Engineer: The target is a putative pre-16S rRNA nuclease from Acidobacteriota.

Target sequence: MARILAVDFGEKRIGLATSDASGTLATPRRTVVRKDDGDAAERLRRFCEEEEVELVIFGIPRSPEGAESPFAARIRSFAGKFAAAAGLPVVFHEETLTSDEAARRTGARRGASLDPVAAAVLLEDFLAHRAEAGKARG

Starting minibinder: MRRPRVEIEWGRKGLTEEEAERIEREVRDALRRRGIDVEVDVFFIPAPPGDDGRYVRVPLWRLRANSIADLFEAAELLREALDEAEQ

Structure prediction before any mutation:
């Protein structure tokens, strides 16, 4: 089982969380302070290399009308630069309920101090979604 | 009503546009033979300049599926094609 990185992208700060090798536990890791996209993408690439990450997920806001929001487009633009640089598969995972759940689970306001926790919630949701798909075959 | 959609984007430096389009076709054909409903596309993204200052056009494959199981099956086919191309 490959290690998974979850990325909660923000213009100023990027929250990171990783799975264990078995893909059952999501752990908040750190915040990356974004200077610019090139620097941030390189720092994420190095993190993936050091941690032996083989799959990366980015949280992306829901697109209810089929047209993505400017912030979703911003996330996709950054993720594309990262994917091109890192050569790793990037999954986009919808965040609608995850954002509300992050606030409930921490009991805290959203902010920089919650970035890795938000990323961990995103990863937990992805892992649960993937486990549910596996059960459909049983 | 929103349709659930899952997608993967995967880039790989060092391939020509011809090689990238060949990989796209190979993966699409393999999915078709297996009856797996996954959309496959390839795009080209300018990467930051390298040591020689030239921008490089990096292929980025996009896989879209209605289930995460189908998506990851398609991703495995893509990985195999990418590994073969880099030998």
């Amino acid at each position: 089982m490959a290690r998974i990185l979850a990325v909660d992208f923000g213009e100023k700060r990027i929250g990171l969380a990783t799975s264990d090798a078995s893909g059952t536990l999501a752990t908040p890791r750190r915040t990356v302070v974004r200077k610019d996209d090139g620097d941030a993408a390189e720092r994420l690439r190095r993190f993936c290399e050091e941690e032996e990450v083989e799959l990366v997920i980015f949280g992306i806001p829901r697109s209810p009308e089929g047209a993505e929001s400017p912030f979703a487009a911003r996330i996709r633009s950054f993720a594309g630069k990262f994917a091109a640089a890192a050569g790793l598969p990037v999954v986009f995972h919808e965040e609608t309920l995850t954002s509300d759940e992050a606030a409930r689970r921490t009991g805290a306001r959203r902010g920089a101090s919650l970035d890795p926790v938000a990323a961990a919630v995103l990863l937990e949701d992805f892992l649960a979604h993937r486990a549910e798909a596996g059960k459909a075959r049983g | 009503m929103r349709r659930p959609r899952v997608e993967i984007e995967w880039g790989r430096k060092g391939l020509t546009e011809e090689e990238a389009e060949r990989i796209e076709r190979e993966v699409r054909d393999a999915l078709r033979r297996r009856g797996i409903d996954v959309e496959v596309d390839v795009f080209f993204i300018p990467a930051p300049p390298g040591d020689d200052g030239r921008y490089v056009r990096v292929p980025l494959w996009r896989l879209r599926a209605n289930s995460i199981a189908d998506l990851f099956e398609a991703a495995e086919l893509l990985r195999e094609a990418l590994d073969e191309a880099e030998q």

Analyst: All structures and binding changes here are computed predictions, not measurements.

Engineer: The first mutant combines Lys13→Asn, Leu60→Met and Ile68→Val in the binder. Lys13 grazes target Ala84 and Ala85, Leu60 grazes target Gly80 and Ala83, and Ile68, on the second helix, rests against target Phe126, His129 and Arg130. What happens?

Analyst: The set is predicted to destabilize the complex strongly, so the starting design remains our reference, the best so far. Met60 and Val68 keep the same partners, but Asn13 has no stable contact and binder Phe72 loses target Val91. The smaller valine may loosen the helix's fit, though its effect isn't isolated.

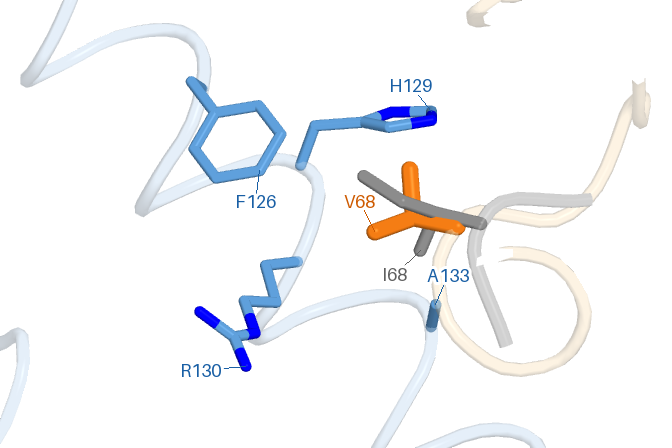
Ile68→Val beside target Phe126, His129 and Arg130, with the old side chain gray, the new one orange and target residues blue. These views use one predicted model apiece and draw its polar contacts as dashes; some don't hold up in repeat predictions, and the text doesn't count them.

Engineer: What about Ile68→Val with Arg12→Phe and Phe72→Ile? Arg12, on the first strand, brushes target Gly87, while Phe72, a helical turn from Ile68, nestles against target Leu55, Val91 and Phe126.

Analyst: The predicted effect is strongly negative, and the binder can't be placed reliably. Shrinking two neighboring hydrophobic side chains plausibly leaves too little to fill that patch.

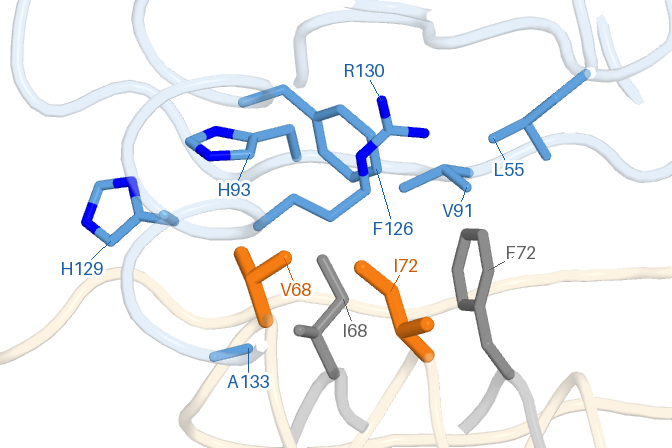
Ile68→Val and Phe72→Ile near target Leu55, Val91, Phe126 and Arg130.

Engineer: And Glu9→Tyr alone? Glu9, in the first strand, makes a backbone hydrogen bond with target Val90 and lies against target Phe92.

Analyst: The predicted effect is neutral, and the reference stays. Tyr9 keeps both interactions and adds target Gly80, for no evident gain. The hydrogen bond joins two backbones, so it can survive a change of side chain.

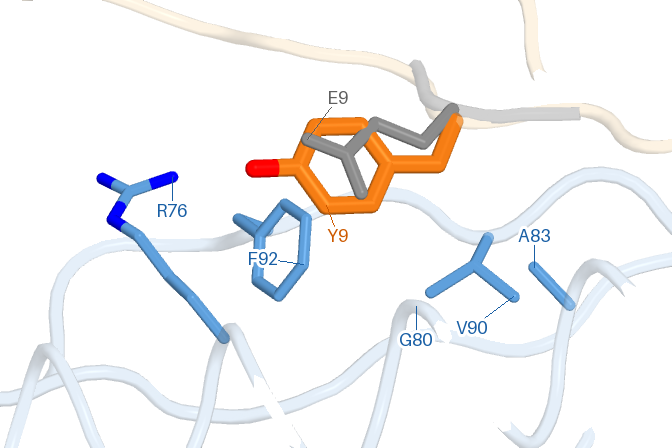
Glu9→Tyr with target Gly80, Val90 and Phe92.

Engineer: Met1→Gln changes the binder's N-terminal loop, where the methionine has no lasting contact with the target. How does it fare?

Analyst: It is predicted to stabilize the complex, and this mutant becomes the reference. Gln1 has no lasting contact either, so the contacts don't explain the gain.

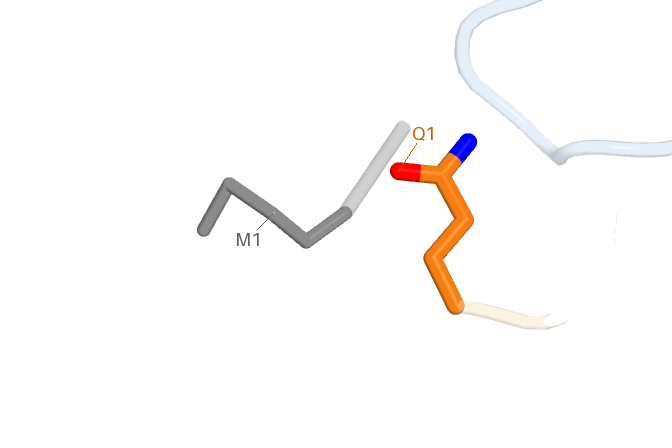
Met1→Gln, with the old binder laid onto the new pose and no target residue near enough to draw.

Engineer: Next come Glu9→Ile, Leu60→Val and Ile68→Leu. In this reference, Glu9 meets target Val90 and Phe92, Leu60 on the third strand meets target Ala83, and Ile68 meets target Phe126 and Arg130.

Analyst: The predicted effect is large and positive, and all three join Gln1 in the new reference. Ile9 keeps the backbone bond and sits among target Ala79, Ala83, Val90 and Phe92. Val60 touches target Ala84, and Leu68 adds target His129. Binder Ile8 also gains target Val90, and binder Lys13 gains target Ala85. Isoleucine and valine favor strands and probably suit this nonpolar surface, but no single replacement can take the credit.

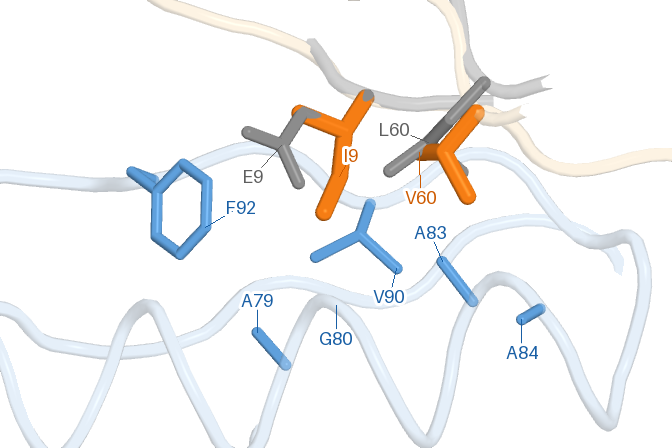
Glu9→Ile and Leu60→Val with target Ala79, Ala83, Ala84, Val90 and Phe92.

Engineer: What does Ile45→Val do? That second-strand isoleucine now leans on target Ala84.

Analyst: Predicted stability is essentially unchanged, so the reference keeps Ile45. Val45 touches target Lys81 as well as Ala84, and the missing methyl group seems dispensable.

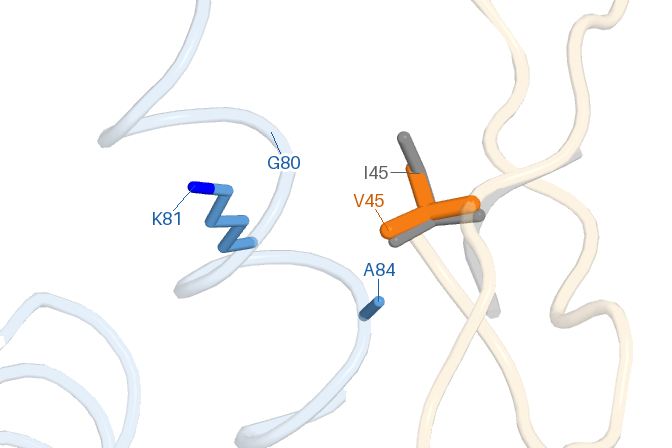
Ile45→Val next to target Gly80, Lys81 and Ala84.

Engineer: How about Glu7→Met? Glu7, in the first strand, forms a salt bridge with target Arg76. It also lies against target Phe92, and their backbones share a hydrogen bond.

Analyst: That is predicted to destabilize the complex greatly, with no dependable binding arrangement. Methionine has a similar length but no charge, which suggests that the salt bridge matters.

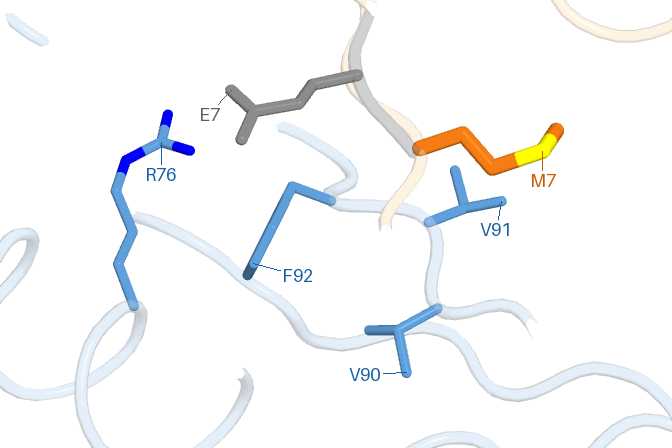
Glu7→Met laid onto the reference pose, near target Arg76 and Phe92.

Engineer: And Val58→Leu, on the third strand, where the valine contacts target Ala84?

Analyst: The predicted effect is sharply negative. Leu58 still contacts target Ala84, so the contacts offer no explanation. Perhaps the longer side chain fits less well, or the strand prefers valine's beta branching.

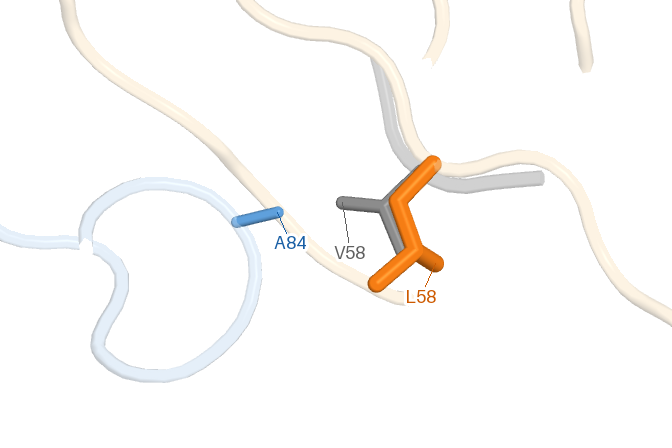
Val58→Leu beside target Ala84.

Engineer: Glu7→Trp puts an aromatic ring where the glutamate meets target Arg76 and Phe92. What follows?

Analyst: It is predicted to destabilize the complex, though less than methionine does. Trp7 keeps the backbone bond and lies against both target residues, but the salt bridge is gone. The broad ring may partly make up for it.

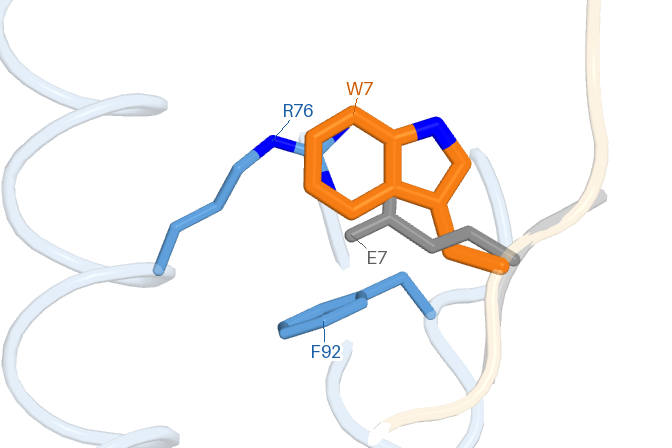
Glu7→Trp with target Arg76 and Phe92.

Engineer: What about Glu7→Arg, at that same position opposite target Arg76?

Analyst: Here the predicted effect is large and negative, and the binder's placement is uncertain. Reversing the charge probably turns attraction to target Arg76 into repulsion.

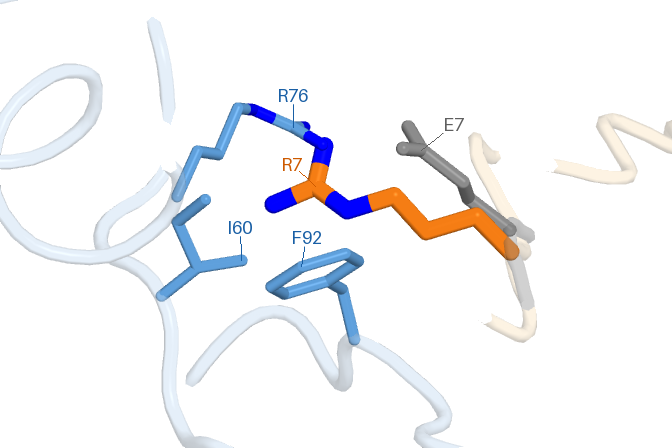
Glu7→Arg overlaid on the reference pose, near target Arg76 and Phe92.

Engineer: Take Glu7→Val, Trp10→Arg and Arg12→Ala, all in the first strand. Glu7 pairs with target Arg76, and Arg12 skims target Gly87. Trp10 hydrogen-bonds to that glycine's backbone and covers target Leu88 and Pro89.

Analyst: Together they are predicted to destabilize the complex severely, and no trustworthy arrangement emerges. Removing both the acid and the indole ring is a likely cause, but their shares can't be separated.

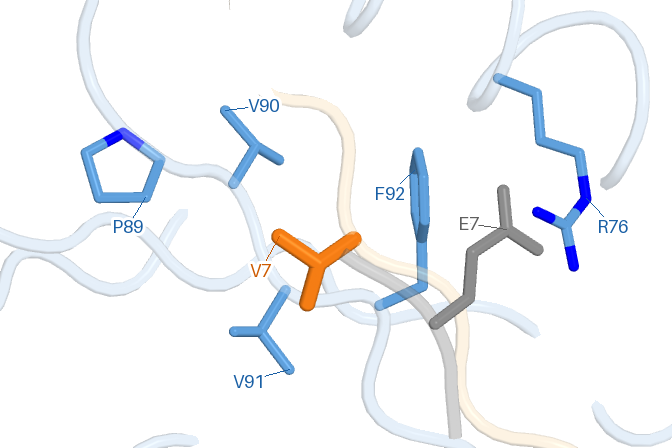
Glu7→Val laid onto the reference pose, with target Arg76, Val90 and Phe92.

Engineer: What of Trp10→Phe, Gly11→Pro and Ile45→Phe? Trp10 lies along the target loop from Gly87 to Pro89, Gly11 only just reaches target Ala83 and Gly87, and Ile45 touches target Ala84.

Analyst: This mutant has a strongly negative predicted effect. Phe10 retains only target Pro89 and has no ring NH to donate a hydrogen bond. Pro11 presses against target Ala83, Gly87 and Leu88, and Phe45 meets target Gly80. Binder Ile9, Lys13 and Val60 lose target Ala79, Ala85 and Ala84, respectively. The lost bond, a proline in a strand and the added bulk could each contribute.

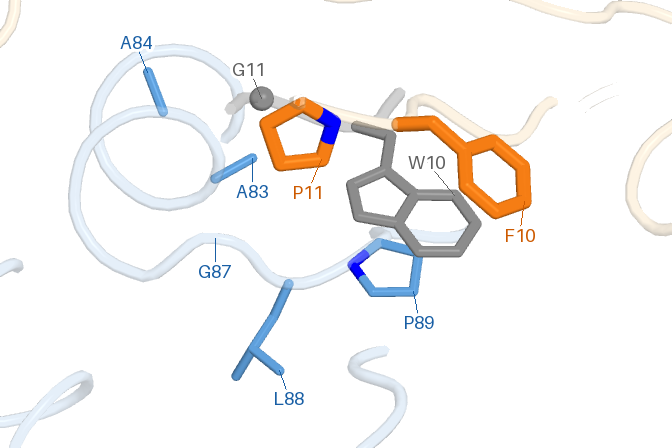
Gly11→Pro and Trp10→Phe with target Ala83, Gly87, Leu88 and Pro89.

Engineer: Now consider Trp10→Tyr, Val60→Leu and Phe72→Thr. Trp10 holds that same loop, Val60 touches target Ala84, and Phe72 sits against target Leu55, Val91 and Phe126.

Analyst: The combination is predicted to destabilize the complex greatly. Tyr10 still lines the loop but lacks the hydrogen bond, Leu60 spans target Gly80, Ala83 and Ala84, and Thr72 makes no persistent contact. Binder Ile9, Lys13 and Leu68 lose target Ala79, Ala85 and His129, respectively. Among the possible causes, threonine looks too small and polar for the hydrophobic patch.

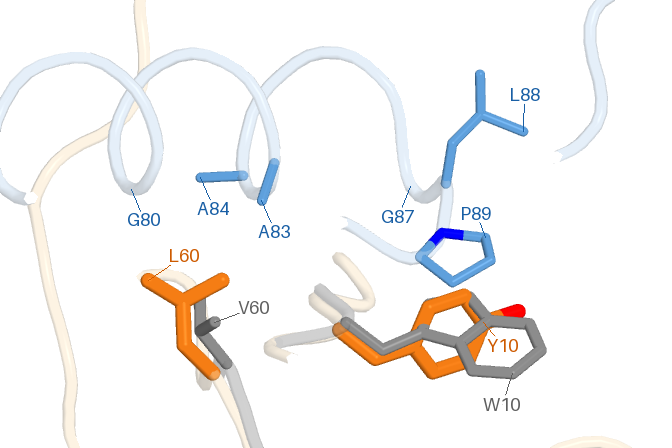
Trp10→Tyr and Val60→Leu with target Gly80, Ala83, Ala84 and Gly87 to Pro89.

Engineer: How do Glu7→Phe, Lys13→Arg and Asp70→Glu fare? Glu7 bridges to target Arg76, Lys13 reaches from a loop to target Ala85, and Asp70, on the second helix, has no regular target partner.

Analyst: Their predicted effect is very negative, with no placement reliable enough to read contacts from. Two of the replacements conserve charge, so the lost salt bridge is the main suspect.

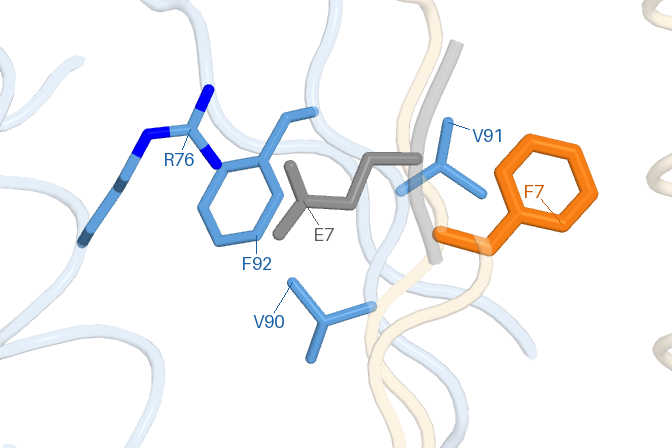
Glu7→Phe overlaid on the reference pose, near target Arg76 and Phe92.

Engineer: And Pro4→Phe, Glu7→Lys and Ile8→Val? Pro4 is in a loop without sustained target contact, Glu7 faces target Arg76, and Ile8 lies over target Pro89, Val90 and Val91.

Analyst: They are predicted to destabilize the complex heavily, leaving the bound position unresolved. Lysine may repel target Arg76, and valine may cover less of the target strand.

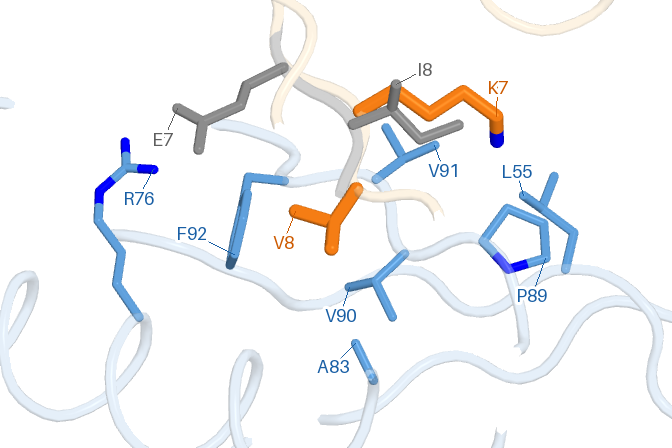
Glu7→Lys and Ile8→Val laid onto the reference pose, with target Arg76 and Pro89 to Phe92.

Engineer: Another mutant has Glu7→Val, Lys13→Phe and Leu68→Tyr. Glu7 meets target Arg76, Lys13 meets target Ala85, and Leu68 meets target Phe126, His129 and Arg130.

Analyst: A large negative effect is predicted, and the binder has no well-defined seat. Losing the acid could be enough, so this says little about the other two replacements.

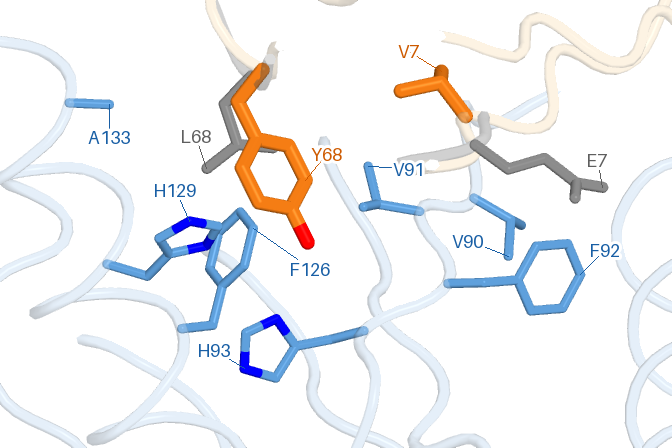
Glu7→Val and Leu68→Tyr overlaid on the reference pose, with target Phe92, Phe126 and His129.

Engineer: What happens with Pro4→Glu, Arg12→Ala and Phe72→Tyr? Pro4 has no fixed target partner, Arg12 brushes target Gly87, and Phe72 occupies the patch of target Leu55, Val91 and Phe126.

Analyst: These are predicted to destabilize the complex strongly. Neither Glu4 nor Ala12 holds a contact, Tyr72 only skims target Phe126 and Arg130, and binder Leu68 loses target Phe126. The cost of burying a hydroxyl may push the ring out of the patch, although that replacement isn't isolated.

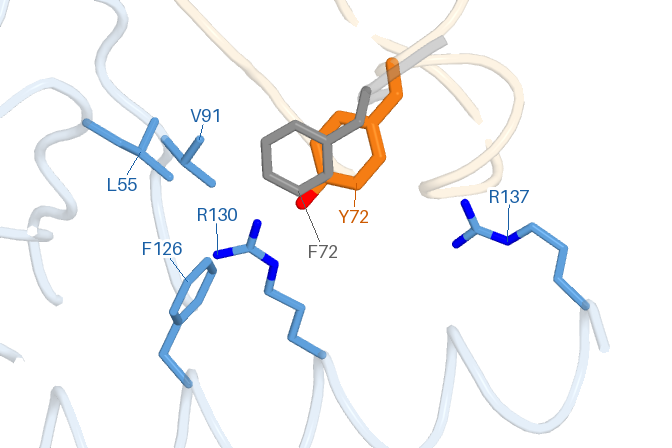
Phe72→Tyr with target Leu55, Val91, Phe126 and Arg130.

Engineer: And Pro4→Asp, Glu7→Phe and Trp10→Tyr? Pro4 has no lasting contact, while Glu7 pairs with target Arg76 and Trp10 bonds to target Gly87.

Analyst: The predicted effect is strongly negative, and no reliable arrangement appears. Disturbing two polar anchors on one strand is a plausible reason.

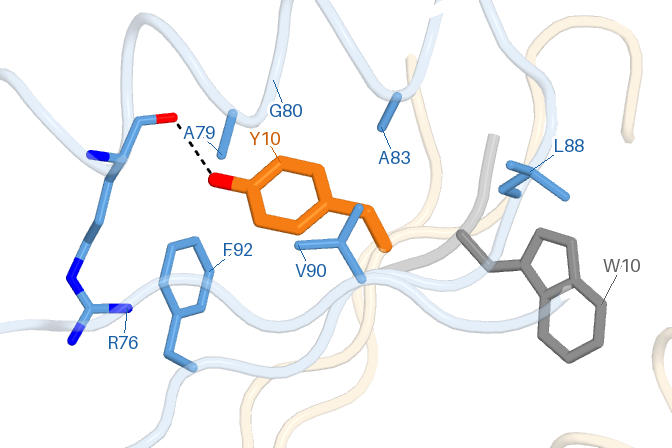
Trp10→Tyr, with target residues including Ala83, Leu88 and Val90.

Engineer: Which design is best overall?

Analyst: The reference carrying Met1→Gln, Glu9→Ile, Leu60→Val and Ile68→Leu. Relative to the start, it is predicted to stabilize the complex greatly, and its interface is modelled with confidence.

Final sequence: QRRPRVEIIWGRKGLTEEEAERIEREVRDALRRRGIDVEVDVFFIPAPPGDDGRYVRVPVWRLRANSLADLFEAAELLREALDEAEQ

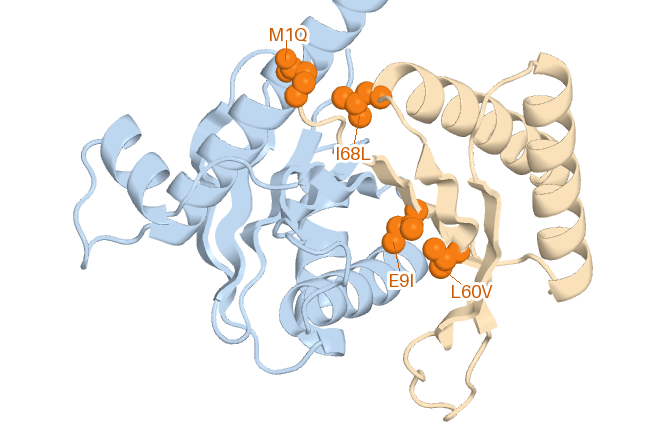
The whole final complex, with the target pale blue, the binder pale orange and side chains that differ from the start as orange spheres.

Engineer: So what does this target want from a binder?

Analyst: The predictions favor a binder strand whose backbone pairs with target Val90 and Phe92. On it, Glu7 supplies a negative charge for target Arg76, Ile8 and Ile9 supply branched hydrophobic side chains, and Trp10 covers target Leu88 and Pro89 while bonding to target Gly87.

Around target Ala84, they favor compact, beta-branched binder residues: isoleucine or valine at 45, and valine at 58 and 60. On the binder's helix, Leu68 and Phe72 cover the patch around target Phe126, though the evidence for these two, as for Ile8, Ile9, Trp10 and Val60, comes from combined replacements. At the edges, binder Arg2 forms a salt bridge with target Glu94, and binder Lys13 and Ala69 touch target Ala85 and Arg137.

The predictions argue against removing or reversing the binder's charge at 7, and against leucine at 58. Less directly, they disfavor replacing Trp10, putting proline at 11, shrinking 68, or making 72 smaller or more polar.